The binder covers a mixed surface on its target, methylmalonyl-CoA epimerase: strands bearing hydrophobic side chains and histidines, together with helices and loops rich in charged residues.

Target sequence: MLEKIEHLGYAVENLEAAARFYEERFGVEVGEPEEVAEQGIRAMMFRVGESKIELLEPTREDSPVGKFLGKRGPGFHHVAFEVEDITSALRELKDSGVELIDEEPRVGAGGTRMAFVHPREAFGVLTELVERPNGKR

Starting minibinder, 87 residues: NKKKDSNSPLSDDWFYFRAGDRAFAMPVETEEDMAALLKNMKLSPEVQEKALALYEEHGGDAAKVLAILVEEGYVSEKNDFYEAIPQ

Backbone model:
């Protein structure tokens, strides 16, 4: 079912400081910041092997990530797993007793298909399933 | 037992919702938090105002307010995961 970790999302208080930390201490190449104003976030990504780290900074205190940071502090926000066939993955999860949020996948960025698993079903971890249109890229 | 561990991702104070192509988690412990939740879910200003009045009326019970919004057709819910219904 799972092909790889597609990305890990981390809530951070200062995007540039976090990016500099990883660039200087771990030698990674961090991508350009992207702002998603309607969601109140700025994001930067960097690759580690087949996976990405997505750093998430709130642009306002009342954004979802802003409220997350205010209560939990900086840290792990969510995991996204790439699946080969998301429709089959959702069916297998449902058949195994997992209560689904999404009965059918939704279309996300770049034509990806996606679904979420509630932390209640995943031991406290907000979990995303992603199927890419051309697979492993 | 008056207060659950509000830092737990499974506590009743944490709400999970979809906005656009992302999912989010945030706590709701105050009226300001409730206002933030409603805003970030992209509910209309009229529904936000109604929901905040309900929040005060129901003693700050965000889950109860969301249940009312679901019943009235402003919000969909499945397994404690929320999404605004387009108006």

All structures and binding effects here are computed, not measured. Each candidate makes one substitution in the best binder so far, the incumbent, and is compared with it.

## Candidate 1: D33W

Problem: What happens to binding if we go with D33W?

Solution: Predicted binding gets much weaker. In the binder's first helix, Asp33 packs against target Lys67 and forms a salt bridge with it. Tryptophan removes the charge and adds bulk. Either could hurt, but the candidate cannot be placed reliably on the target.

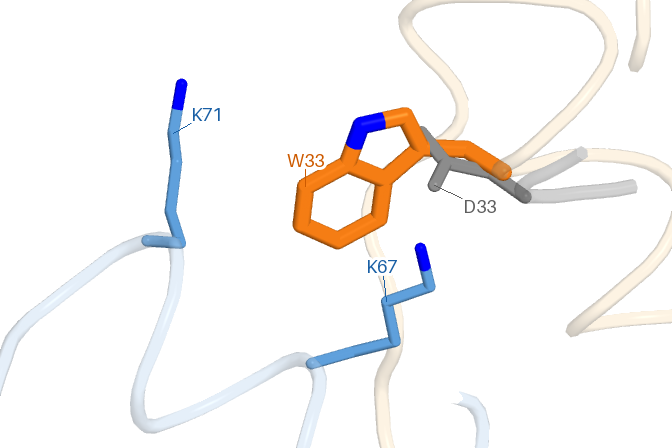
D33W beside target Lys67 and Lys71, with the old side chain gray, the new one orange and target residues blue. The close-ups each come from a single predicted structure, whose polar contacts are dashed; the text counts only contacts that most of the models share.

## Candidate 2: A25M

Problem: How does A25M affect recognition of the target?

Solution: Predicted recognition improves, making this the incumbent. On the binder's second strand, Ala25 only grazes the target. Methionine reaches target Phe68, His77 and Leu126, so its flexible, nonpolar chain probably fills space that alanine leaves empty.

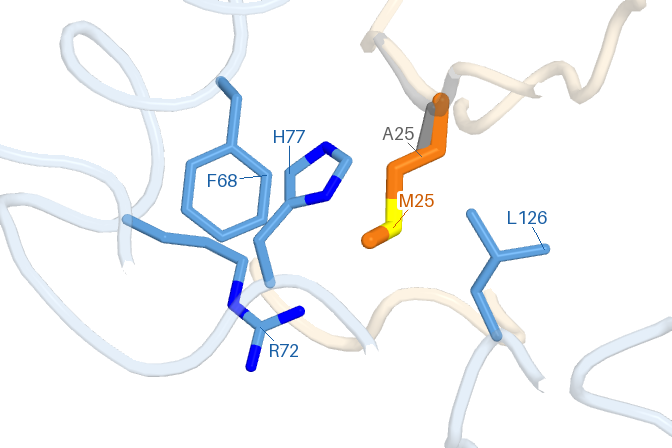
A25M with target Phe68, Arg72, His77 and Leu126.

## Candidate 3: F17R

Problem: Does F17R leave binding intact?

Solution: No, it severely impairs predicted binding. Phe17, on the binder's first strand, rests against target Pro64. Aromatic rings pack well against proline, and a charged chain may be a poor replacement, though this candidate's placement is too uncertain to tell.

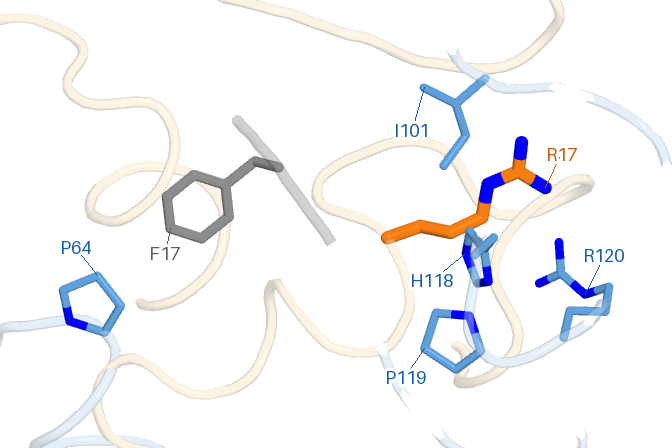
F17R, overlaid on the earlier design's pose, with target Pro64, Ile101, His118, Pro119 and Arg120.

## Candidate 4: N40K

Problem: What happens to binding with N40K?

Solution: It is predicted to weaken sharply. From the binder's first helix, Asn40 hydrogen-bonds to target Arg60 and the Asp62 backbone, and packs against Ser63 and Pro64. No trustworthy pose emerges with lysine, which plausibly cannot reproduce the short amide's bonds and may repel Arg60.

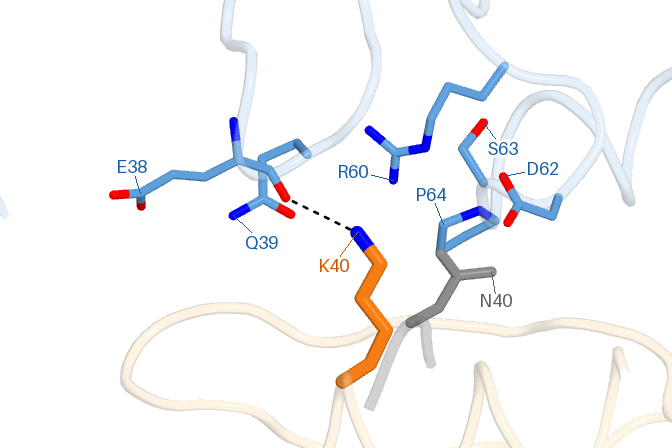
N40K with target Arg60, Asp62, Ser63 and Pro64.

## Candidate 5: N40L

Problem: What is the effect of N40L on recognition?

Solution: Predicted recognition suffers greatly. Leucine touches target Gln39 and Pro64 but makes neither hydrogen bond. Binder Phe17 also loses target Pro64, and binder Ala19 and Arg22 lose contacts with target Gln39. Roughly matching asparagine's size seems insufficient without its polarity.

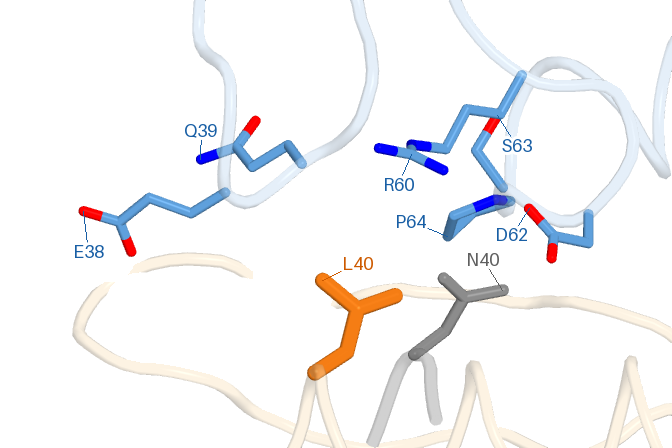
N40L with target Gln39, Arg60, Asp62 and Pro64.

## Candidate 6: F24W

Problem: Does F24W leave binding intact?

Solution: Yes, and it improves predicted binding, so it joins A25M in the incumbent. On the binder's second strand, tryptophan keeps phenylalanine's contacts with target Gln39 and Pro64, adds Ile41 and Val65, and hydrogen-bonds to Gln39. The larger ring and its NH donor apparently outweigh the Gln39 contacts that binder Ala19 and Arg22 give up.

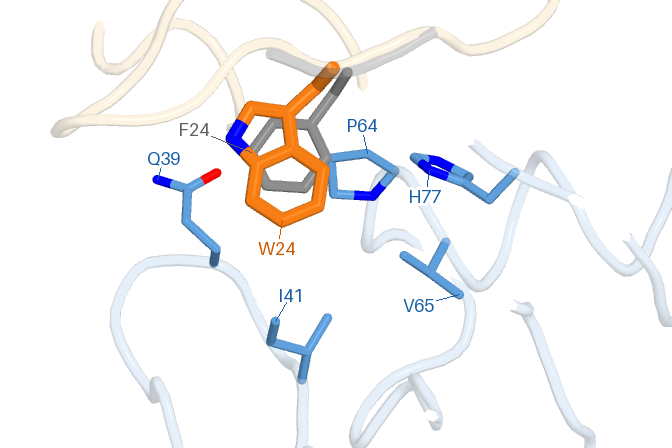
F24W with target Gln39, Ile41, Pro64, Val65 and His77.

## Candidate 7: N7E

Problem: What happens to binding if we choose N7E?

Solution: Predicted binding is roughly unchanged, and the incumbent stays. Asn7, in a binder loop, merely brushes target Lys71 and Arg72. Glutamate complements their charge but finds no lasting contact.

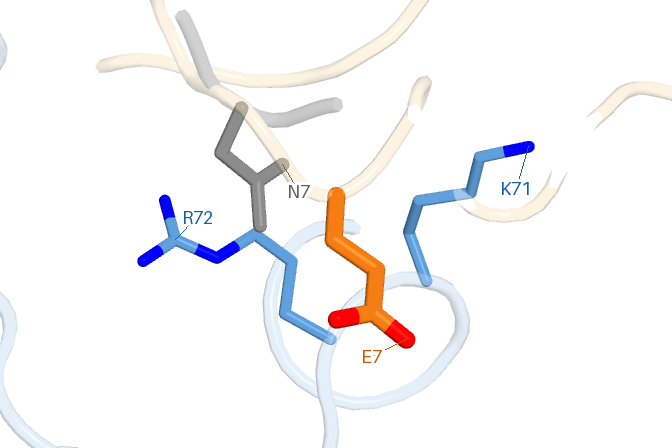
N7E with target Lys71 and Arg72.

## Candidate 8: Y16H

Problem: How well does the binder recognise the target after Y16H?

Solution: Recognition is expected to suffer. On the binder's first strand, histidine meets target His118 and Pro119 just as tyrosine does. The contacts do not explain the decline, though a smaller, more polar ring may bury less favorably.

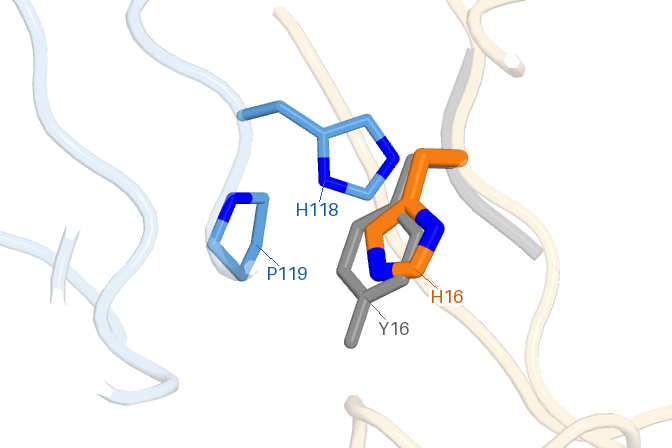
Y16H with target His118 and Pro119.

## Candidate 9: R22M

Problem: Does R22M preserve binding?

Solution: No, it impairs modelled binding. Arg22, on the binder's second strand, forms a salt bridge with target Glu54. Neutral methionine only skims target Phe116 and Glu128, which probably offers too little in exchange for the charge pair.

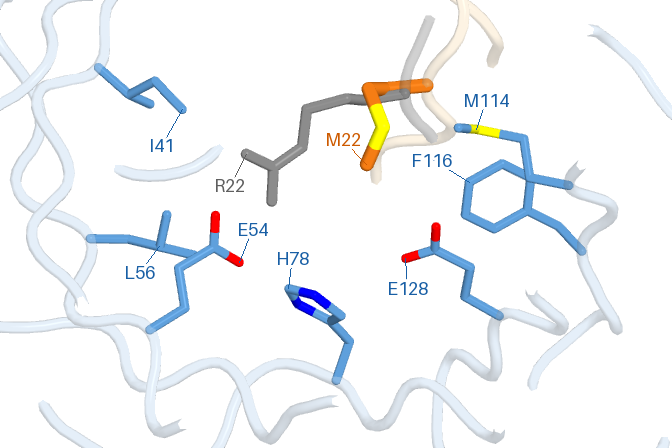
R22M with target Glu54, Phe116 and Glu128.

## Candidate 10: N7D

Problem: What happens to binding with N7D?

Solution: Very little, by prediction, so the binder keeps Asn7. Aspartate turns the loop's glancing contact into a salt bridge with target Lys71. On a presumably mobile, exposed loop, that pairing may gain little over contact with water.

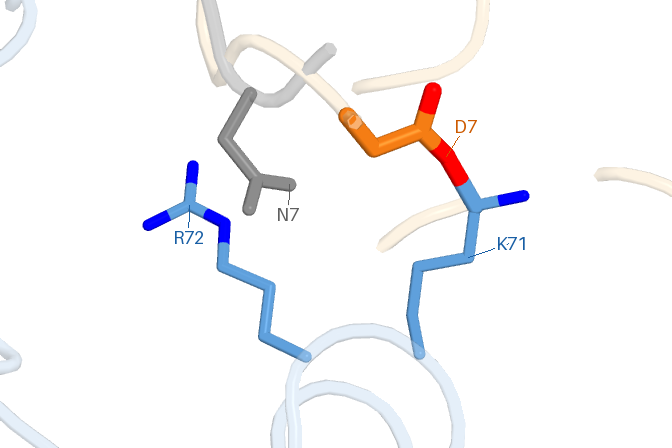
N7D with target Lys71 and Arg72.

## Candidate 11: R18V

Problem: How does R18V affect recognition?

Solution: Predicted recognition looks essentially the same, and the incumbent stands. Arg18, on the binder's first strand, pairs with target Asp102 but lies against the like-charged Arg106. Valine packs against target Arg106 and Phe116, while binder Lys78 loses its bridge to target Glu103. Nonpolar packing and relief from repulsion may offset the lost attractions.

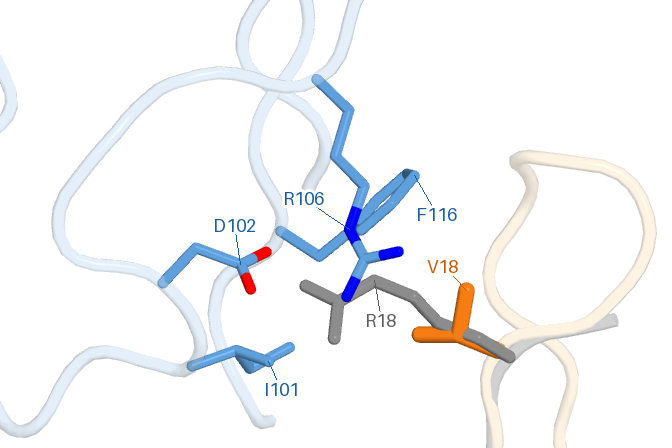
R18V with target Ile101, Asp102, Arg106 and Phe116.

## Candidate 12: F81D

Problem: Does F81D leave binding intact?

Solution: No, predicted binding falls steeply. Phe81, on the binder's fourth strand, covers target Ile101, His118 and Leu126. Aspartate retains only Ile101, and binder Trp24 and Met26 lose contacts too. A small, charged group likely suits this largely hydrophobic patch poorly.

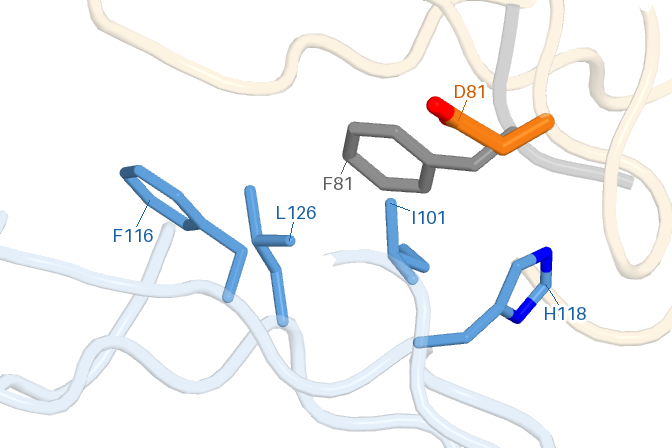
F81D with target Ile101, Phe116, His118 and Leu126.

## Candidate 13: M26L

Problem: What happens to binding if we go with M26L?

Solution: Computed binding hardly moves, so Met26 stays on the binder's second strand. Both side chains lie against target Pro64 and Lys67, suggesting that either medium-sized nonpolar residue serves.

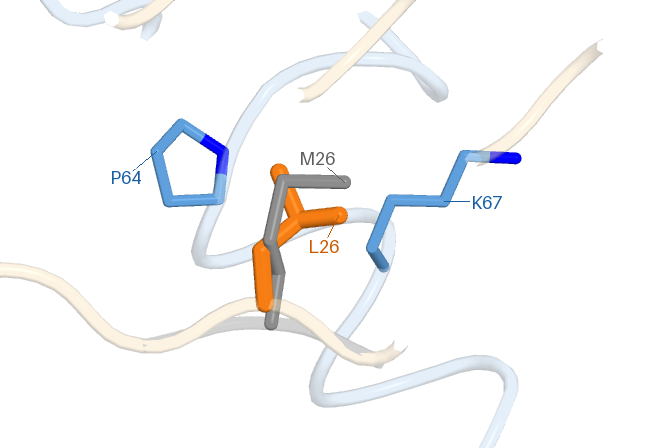
M26L with target Pro64 and Lys67.

## Candidate 14: N40E

Problem: What does N40E do to recognition?

Solution: Modelled recognition suffers. Glutamate keeps the packing against target Ser63 and Pro64 and forms a salt bridge with Arg60. However, it loses asparagine's bond to the target Asp62 backbone and brings a like charge near that residue, costs that probably exceed the gain.

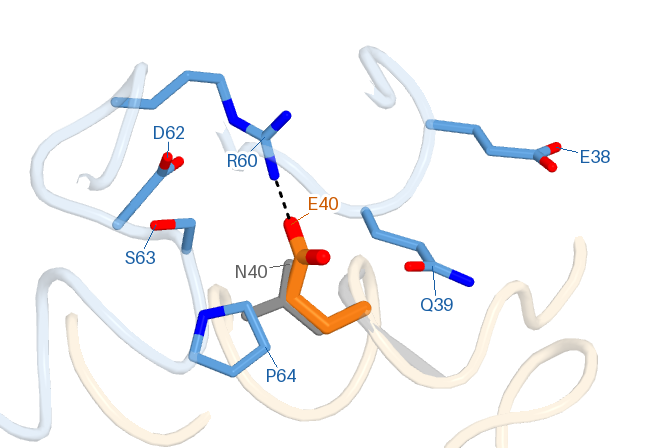
N40E with target Arg60, Asp62, Ser63 and Pro64.

## Candidate 15: K78L

Problem: Does binding stay intact with K78L?

Solution: No, it is predicted to weaken. On the binder's third strand, leucine keeps lysine's contact with target Ile101 but cannot pair with Glu103, and binder Phe81 slips off target Leu126. The missing salt bridge may contribute, although R18V loses it without net harm.

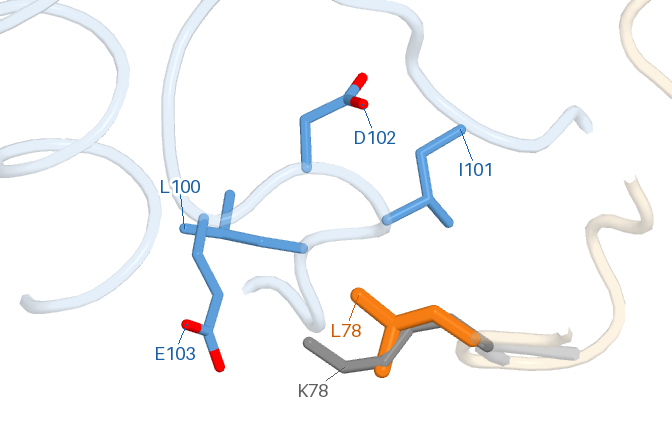
K78L with target Leu100, Ile101, Asp102 and Glu103.

## Candidate 16: A23M

Problem: What happens to binding with A23M?

Solution: Predicted binding improves, and the substitution enters the incumbent. Ala23, on the binder's second strand, touches target Phe116 and Leu126; methionine also reaches Pro119 and Thr127. Fuller coverage of this mostly nonpolar patch is a likely reason. Neighbours adjust too: binder Asp21 and Arg22 replace Trp24 in hydrogen-bonding to target Gln39.

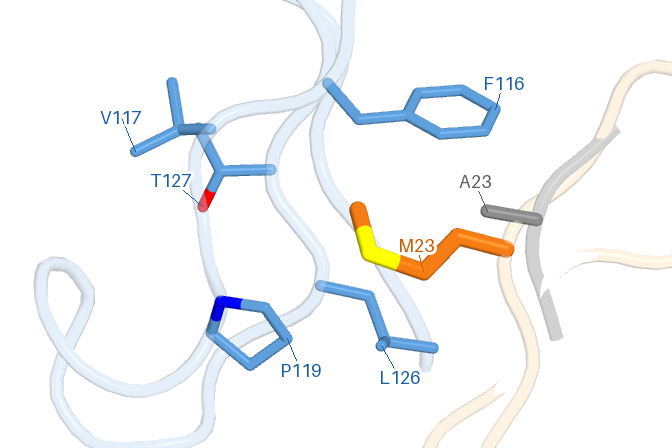
A23M with target Phe116, Val117, Pro119, Leu126 and Thr127.

## Candidate 17: F17H

Problem: How does F17H affect recognition?

Solution: Predicted recognition suffers badly. Like phenylalanine, histidine touches target Pro64, while nearby contacts are both gained and lost. These shifts do not explain so large a drop, but together with F17R the result suggests that binder position 17 needs a nonpolar side chain.

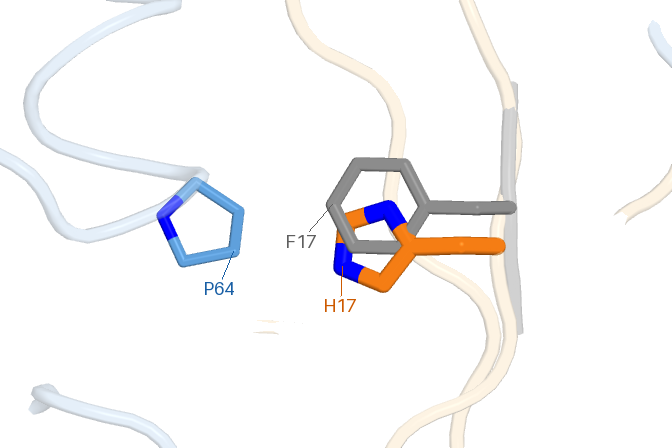
F17H with target Pro64.

## Candidate 18: P27D

Problem: Does P27D leave binding intact?

Solution: No, it impairs predicted binding. Pro27, on the binder's second strand, lies against target Lys67 and Lys71. Aspartate keeps Lys71 and forms a salt bridge with Arg72, but binder Trp14 loses target Phe68 and Lys71, and binder Phe17 loses target Pro64. Proline's rigidity may help position that aromatic packing.

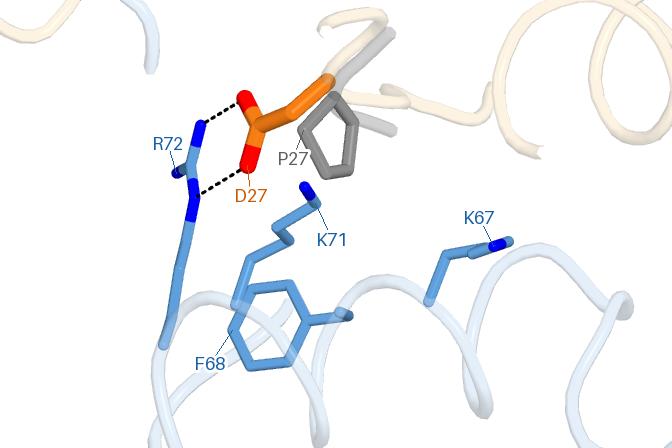
P27D with target Lys67, Phe68, Lys71 and Arg72.

## Candidate 19: W14F

Problem: What happens to binding if we choose W14F?

Solution: Predicted binding is about the same, so Trp14 stays on the binder's first strand. Phenylalanine keeps target Lys71 and Arg72 but no longer reaches Phe68. The smaller ring seems sufficient, perhaps helped by new packing from binder Asp13 and Asp33.

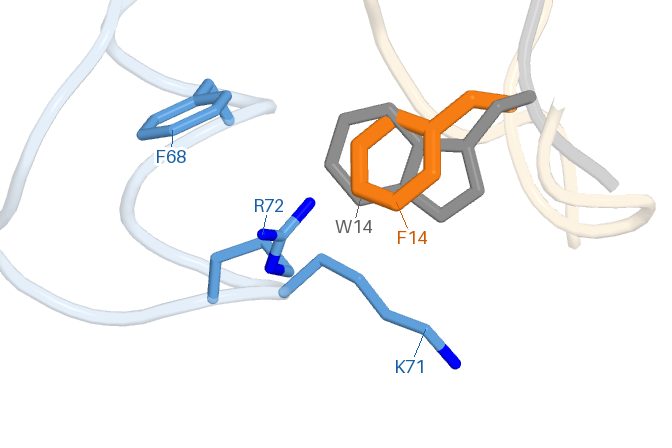
W14F with target Phe68, Lys71 and Arg72.

## What the target wants

The best design carries A23M, F24W and A25M, and is predicted to bind far better than the starting binder.

Final sequence: NKKKDSNSPLSDDWFYFRAGDRMWMMPVETEEDMAALLKNMKLSPEVQEKALALYEEHGGDAAKVLAILVEEGYVSEKNDFYEAIPQ

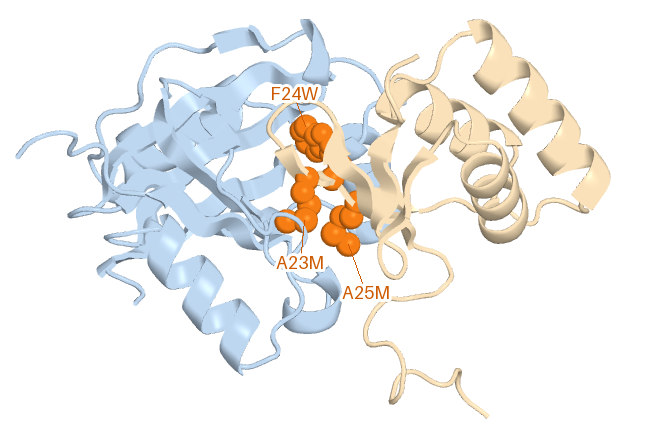
The final complex, with the target pale blue, the binder pale orange and the substituted side chains as orange spheres.

The predictions favor large, mostly nonpolar side chains along the binder's second strand: Met23 against target Phe116, Pro119 and Leu126, Trp24 against target Gln39, Pro64 and Val65, and Met25 against target Phe68 and Leu126. Around this core they favor keeping the binder's Tyr16, Pro27 and especially Phe17 and Phe81.

Among polar contacts, they favor the neutral amide of binder Asn40 between target Arg60 and Asp62, and charged residues at binder Arg22, Asp33 and Lys78, opposite target Glu54, Lys67 and Glu103 respectively. Binder positions 7, 14, 18 and 26 tolerate the substitutions tried.

The predictions argue against making the aromatic contacts more polar, replacing Asn40, or trading those three charged residues for hydrophobic ones. A new salt bridge is no guarantee either: those formed at binder positions 7, 27 and 40 bring no predicted gain, whereas every predicted improvement comes with broader packing against the target.